# Fitting a nanobody to a DUF952 protein

How can a binder grip a surface that mixes greasy rings, charged side chains and exposed backbone? Nonpolar patches favor close packing, while polar groups need hydrogen-bond partners to make up for the water they lose. This DUF952 domain-containing protein from Bacillota poses both problems, and the binder is a 118-residue nanobody.

Target sequence: MLILHCIKEKLYEEMREDRYFGKVLLKNNPFIHCSSIEYFWRVSPHFDNEKEKLVLLVIDTDNLDVPVKWEDLEGCGREYPHIYGLVKMEAIKNVLPYLKKEDGTWIKNEELKHIADK

Starting nanobody: QVQLVETGGGLVQPGGSLKLSCAASGSDISKYIMGWYRQAPGKQRELVATMFRNGVIKSEDSVKGRFTISRDNAKNTVYLQMNSLKPEDTAVYYCNAAALWFSDNYYWGQGTQVTVSS

Here is the predicted structure of the unmutated complex.
């Protein structure tokens, strides 16, 4: 199953290690917070005003060696996937540019359009 | 910007109790994942307890049943009630506020020393 993690491109490169991604993220949180592809349009407004270059990590949960828990820790009525450990680099299937309109709102990548928003 | 100030540390005998406070300013703590971390001399900083925005608590196994994280949103303050203290709990304790969707949007206090000694 494919899930998304949005991060500044600079931070992605700084947090990479030979085999794993996310060590610094887990020092500040018990998990790496992700979205389903169907729900990411609900998440994207958090990034509208971000001026630094963002990327979307496309993560295949079948290639993770750590638990993924679907939890509603925001109390919003929707569950989001949380990765409880480091992301094996082989699980990152693609690194997509975060595309924005002039007003800063997200443009869904062509690679993701086969999965409908919910 | 969030500023975090920890208080309540000190010297205590084994079996004693302390209550740590983390006063936040600059934003409401209800917007953040609030956490307590600790760092003993020569060791890496480790998670102690986390409170998510929906009120769910996750704690390290070694402190379960002894330490309780709580918050008072009206006072913009997070607490750590520490009971049955042991010498191995000796550390600098840090408060943390982390934004859910931003990988680099997190804030740390200066820390407060807890020393458990006969």

All structures and binding effects here are computed, and none is an experimental finding. Residues are numbered sequentially along each chain, without an antibody numbering scheme. Every replacement is made in the nanobody, on the best design so far, and is judged against that design.

## S103Q

Q: Binder S103 sits in CDR3, the third binding loop. What does a longer polar side chain do here?

A: S103Q is predicted to be advantageous and is carried forward. Serine touches target I7, whereas glutamine lies against target N29, I32 and H33 and hydrogen-bonds to the backbone of F31 and H33. Its own backbone bonds to target N29. Reaching these polar groups probably outweighs the loosening of binder Y37 from target K27 and N28.

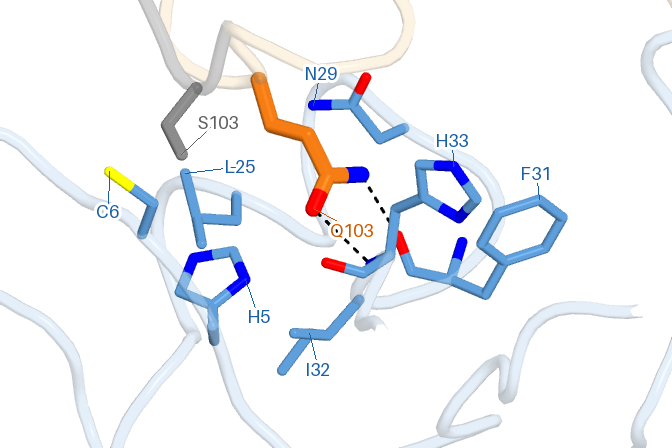
S103Q, with the old side chain gray, the new one orange, and target residues including N29, F31, I32 and H33 blue. In every panel, a dashed line is a polar contact in that particular model; some don't hold up in repeat predictions, and the text doesn't count them.

## K58Y

Q: In CDR2, binder K58 forms a salt bridge with target E71 and a hydrogen bond with Y84. How does tyrosine compare?

A: The mutant comes out behind in the prediction. Tyrosine rests on target P30 and hydrogen-bonds to E71, but a neutral hydroxyl may be a poor exchange for the charge pair and the Y84 bond.

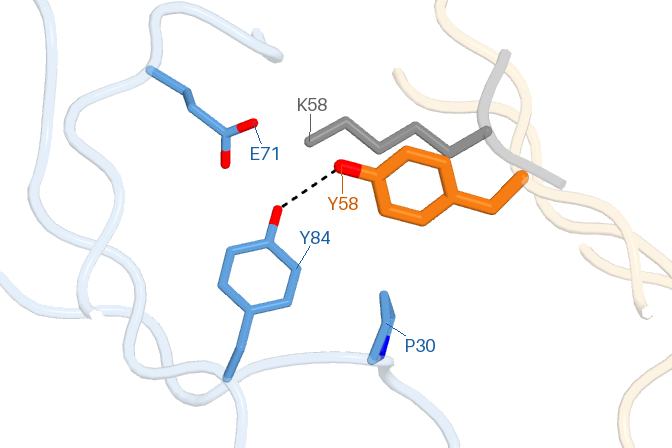
K58Y beside target P30, E71 and Y84.

## K58I

Q: What about a purely nonpolar side chain there?

A: K58I is predicted to be damaging, so lysine stays. Isoleucine only grazes target P30, F31 and Y84. Both replacements remove the positive charge near target E71, which suggests a shared cause.

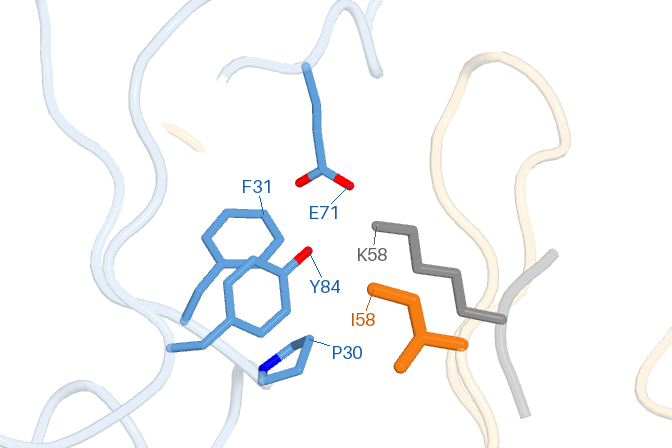
K58I with target P30, F31, E71 and Y84.

## W101N

Q: What happens when binder W101, in CDR3, becomes a small amide?

A: The prediction puts W101N far behind. Tryptophan fits against target H33, C34, S35, V43, H46 and Y80 and hydrogen-bonds to E74. The mutant has no reliable modelled placement, so losing that broad surface is only a likely explanation.

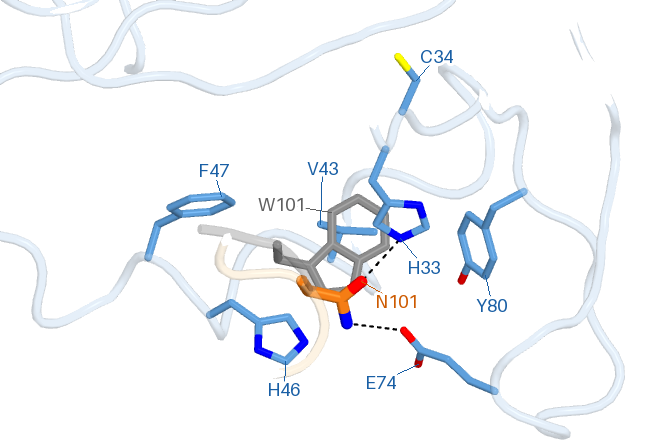
W101N among target residues including H33, V43, H46 and Y80.

## F52T

Q: Binder F52, in CDR2, covers target P30, F31 and L73. How does threonine fare?

A: F52T is predicted to be severely damaging. The mutant's position on the target is too uncertain to read contacts from, but threonine is plausibly too small and polar for this greasy patch.

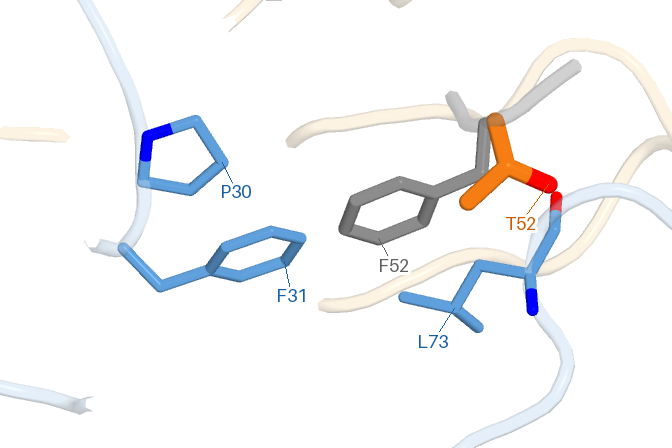
F52T laid onto the earlier design's pose, near target P30, F31 and L73.

## F102W

Q: Binder F102, in CDR3, leans on target F47 and E50. What does a larger ring do?

A: F102W comes out behind in the prediction. Tryptophan keeps both neighbors, adds target K8 and L54, and hydrogen-bonds to the H46 backbone. These gains do not explain the result: more contacts need not mean a better design.

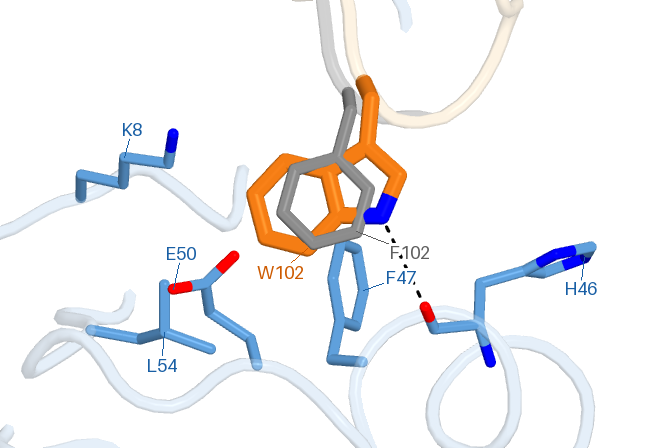
F102W with target K8, H46, F47, E50 and L54.

## Y106V

Q: Binder Y106, late in CDR3, touches and hydrogen-bonds to target N28. What follows from swapping in valine?

A: This mutant comes out ahead in the prediction and becomes the best design so far. Valine keeps the contact without the hydrogen bond. Meanwhile, binder N96 bonds to the target N28 backbone, binder Y37 settles against N28, and binder I33 meets target F31. The smaller side chain may let its neighbors approach more closely.

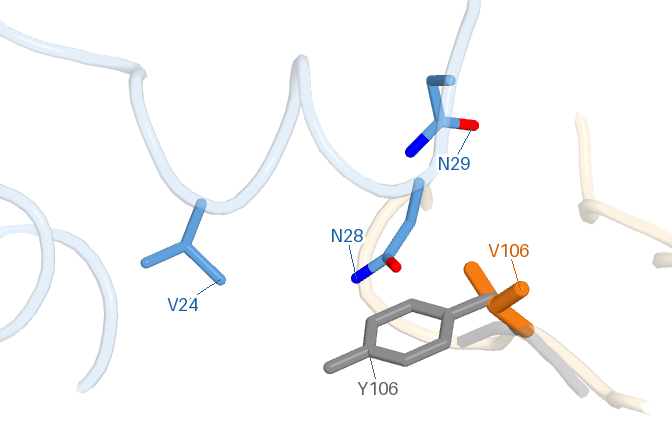
Y106V near target V24, N28 and N29.

## T50K

Q: Binder T50, in CDR2, just brushes target P30. How does a long, charged residue fare?

A: T50K is predicted to be strongly damaging. Lysine bonds to the target N28 backbone, but binder I33 leaves target P30 and F31, and binder Y37 no longer rests on N28. The extra length may disturb the surrounding fit.

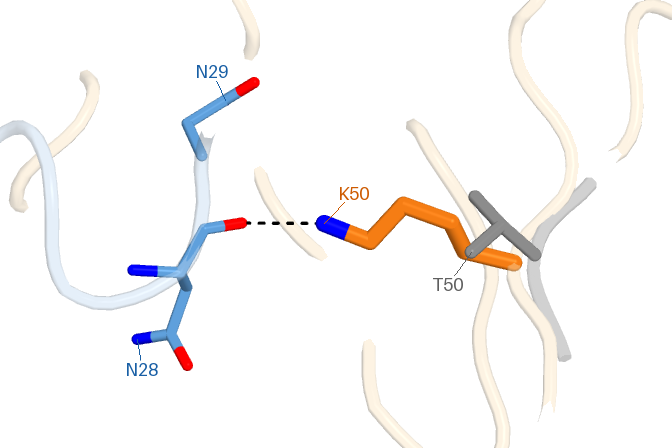
T50K near target N28 and N29, with the old binder laid onto the new pose.

## W101N with V106 present

Q: What does asparagine at binder position 101 do now that the design carries V106?

A: It again falls far behind in the prediction. This time the contacts can be read: of tryptophan's target neighbors, asparagine retains only H46. Binder R53 also loses its backbone bond to target L73, hinting that the disturbance spreads to CDR2.

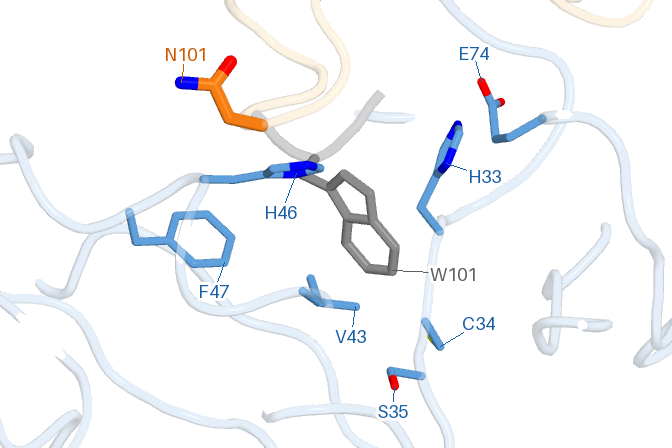
W101N with target residues including H33, C34, V43 and H46.

## Q103S

Q: What if binder position 103 returns to serine?

A: The reversal is predicted to be highly damaging. Serine touches only target L25, giving up the hydrogen bonds to N29, F31 and H33. This supports the idea that glutamine's reach matters.

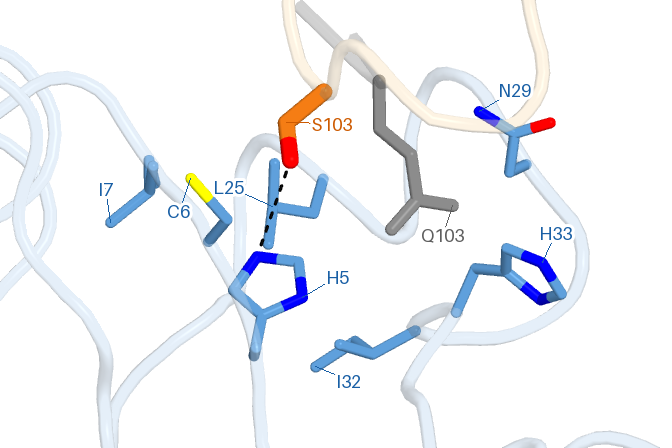
Q103S with target residues including L25, N29, I32 and H33.

## N54Y

Q: Binder N54, in CDR2, hydrogen-bonds to the backbone of target D72 and L73. How does an aromatic residue compare?

A: N54Y comes out far behind in the prediction. Tyrosine lies against target E74 and G75, and both bonds disappear. A compact amide seems better suited to following this loop's backbone.

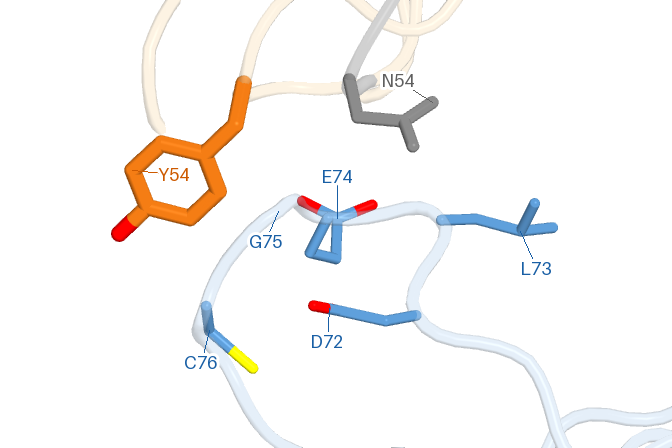
N54Y along target D72, L73, E74, G75 and C76.

## A98D

Q: Binder A98, in CDR3, sits at the fringe of target N28 and N29. What does a carboxylate do here?

A: A98D is predicted to be severely damaging. No trustworthy arrangement of the complex emerges, so the cause is uncertain. Aspartate may crowd the spot or bury a charge without a partner.

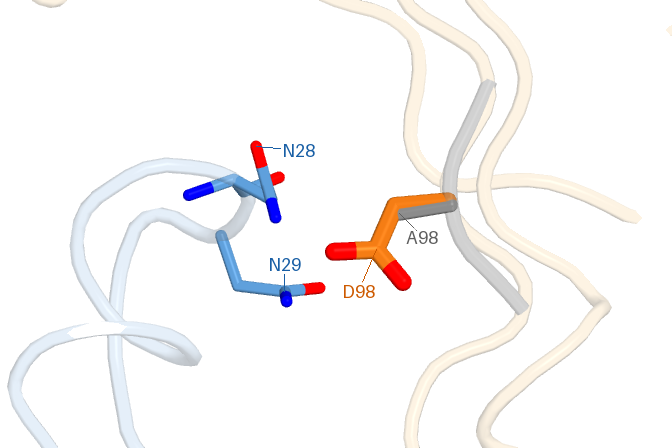
A98D laid onto the earlier design's pose, beside target N28 and N29.

## W101I

Q: How does a branched hydrocarbon fare in place of binder W101?

A: The prediction leaves W101I far behind. Isoleucine touches target H46 and F47 but misses H33, C34, S35, V43 and Y80, and binder D104 loses its salt bridge to target K8. Being greasy is apparently not enough without tryptophan's size and shape.

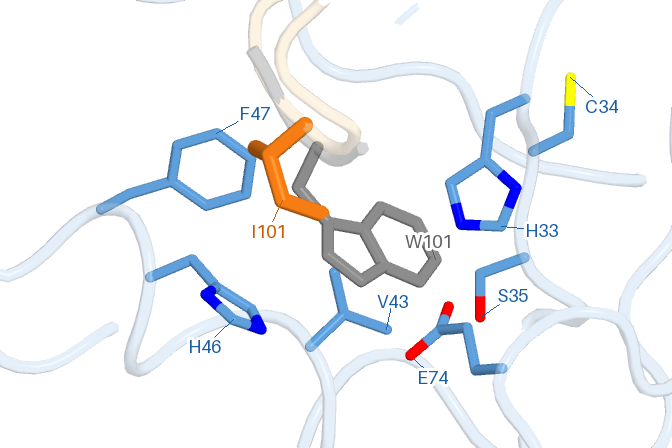
W101I among target residues including H33, V43, H46 and F47.

## T50L

Q: What does leucine do at binder position 50, next to target P30?

A: T50L is predicted to be damaging, though less so than lysine. Leucine presses on P30, but binder I33 loses target P30 and F31, and binder Y37 loses its bond to the target N29 backbone. Both larger residues may displace useful neighbors.

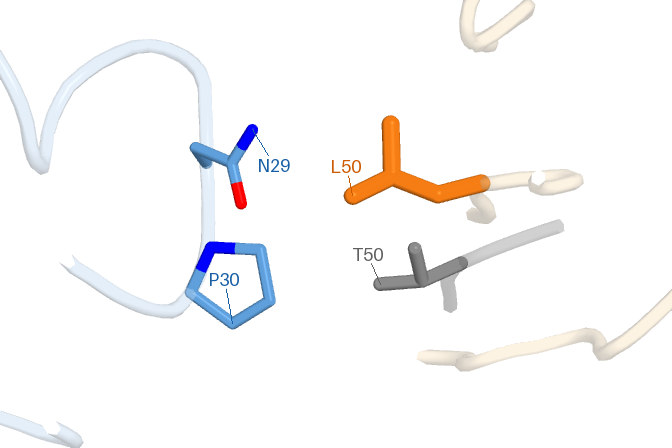
T50L beside target N29 and P30.

## W101T

Q: Threonine is branched and carries a hydroxyl. How does it compare with binder W101?

A: This mutant comes out far behind in the prediction. Like isoleucine, threonine reaches only target H46 and F47. Polar or nonpolar, the smaller replacements all seem unable to fill the space the indole ring occupies.

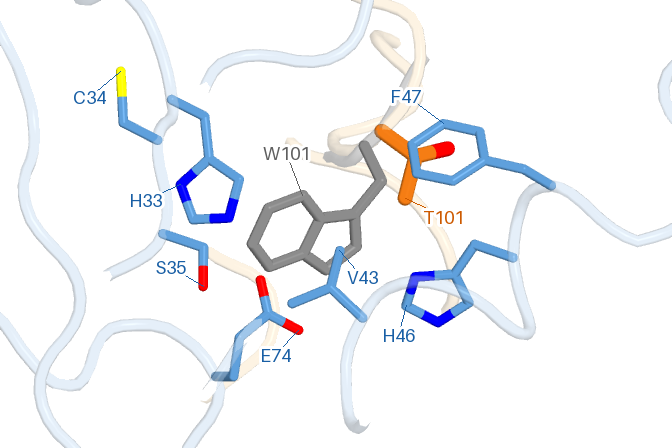
W101T with target residues including H33, V43, H46 and F47.

## F52K

Q: What happens when binder F52 gives way to lysine's long, flexible chain?

A: F52K is predicted to be strongly damaging. Lysine keeps target L73 but loses P30 and F31, and binder I57 moving onto them does not rescue the design. Together with F52T, this suggests the patch prefers a broad nonpolar face.

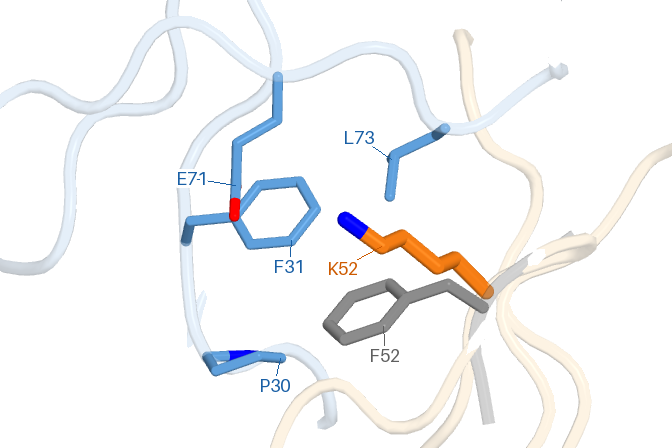
F52K with target P30, F31, E71 and L73.

## Q103H

Q: Histidine, like glutamine, can donate and accept hydrogen bonds. How does it fare at binder position 103?

A: Q103H lands far behind in the prediction. Histidine keeps most of glutamine's contacts and adds others with target L25 and N29, but lacks the bond to the F31 backbone. Binder I33 and R53 also lose contacts. The rigid ring may fit less well, though the contacts hardly explain so large a drop.

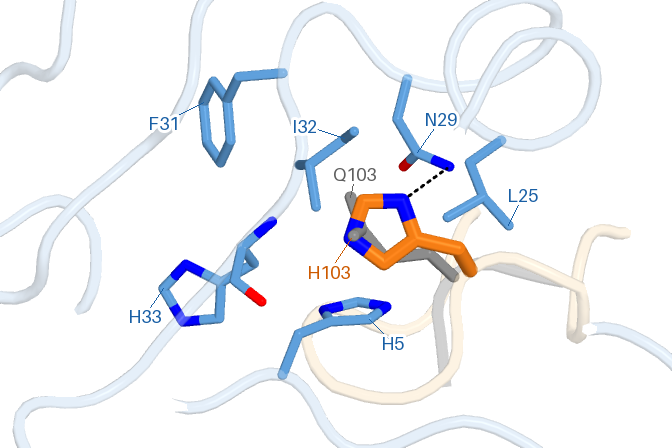
Q103H with target residues including L25, N29, F31 and H33.

## R53Y

Q: Binder R53, in CDR2, forms a salt bridge with target E74. What does tyrosine change?

A: The replacement is predicted to be highly damaging. Tyrosine preserves the backbone bond to target L73 and lies against L73 and E74, but cannot pair with the acid's charge. That loss is the likeliest cause.

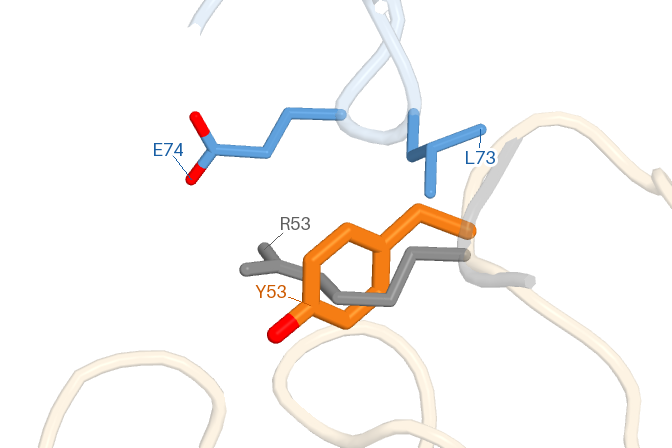
R53Y beside target L73 and E74.

## L100P

Q: Binder L100, in CDR3, rests on target H33 and E74. What does proline do here?

A: L100P is predicted to be advantageous and is kept. Proline still touches E74, and its backbone now hydrogen-bonds to target H33, although binder I33 loses target F31. Proline restricts backbone rotation, so it may also steady the loop beside W101.

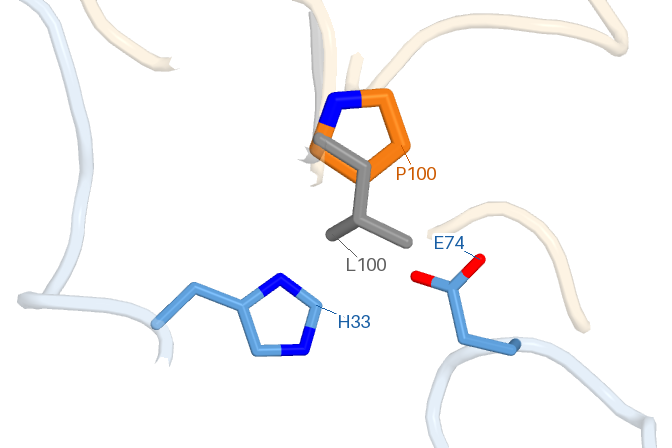
L100P with target H33 and E74.

## The resulting design

The best design overall combines S103Q, Y106V and L100P. It comes out far ahead of the starting nanobody in the prediction, with a confidently modelled interface.

Final nanobody: QVQLVETGGGLVQPGGSLKLSCAASGSDISKYIMGWYRQAPGKQRELVATMFRNGVIKSEDSVKGRFTISRDNAKNTVYLQMNSLKPEDTAVYYCNAAAPWFQDNVYWGQGTQVTVSS

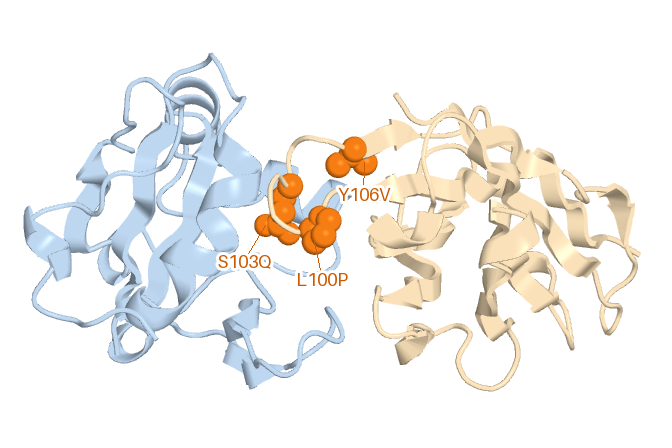
The whole final complex, with the target pale blue, the binder pale orange, and side chains that differ from the start as orange spheres.

## What this target wants

In CDR3, the predictions favor a large aromatic at binder position 101, where tryptophan spans the target surface around H33, V43, H46 and Y80. Beside it, they favor proline at 100, phenylalanine at 102 against target F47, and glutamine at 103 to bond with the target backbone at F31 and H33. Compact valine is preferred to tyrosine at 106, near target N28.

In CDR2, they favor phenylalanine at 52 over target P30, F31 and L73, positively charged arginine at 53 opposite target E74, and asparagine at 54 along the target backbone. Lysine beats both replacements at 58, although it makes no evident contact in the final model.

The predictions argue against shrinking binder W101, removing the ring at 52 or the charge at 53, enlarging 50, 54 or 102, and placing aspartate at 98. Extra bulk or an added hydrogen bond is no guarantee of a gain, especially when neighboring residues lose their fit.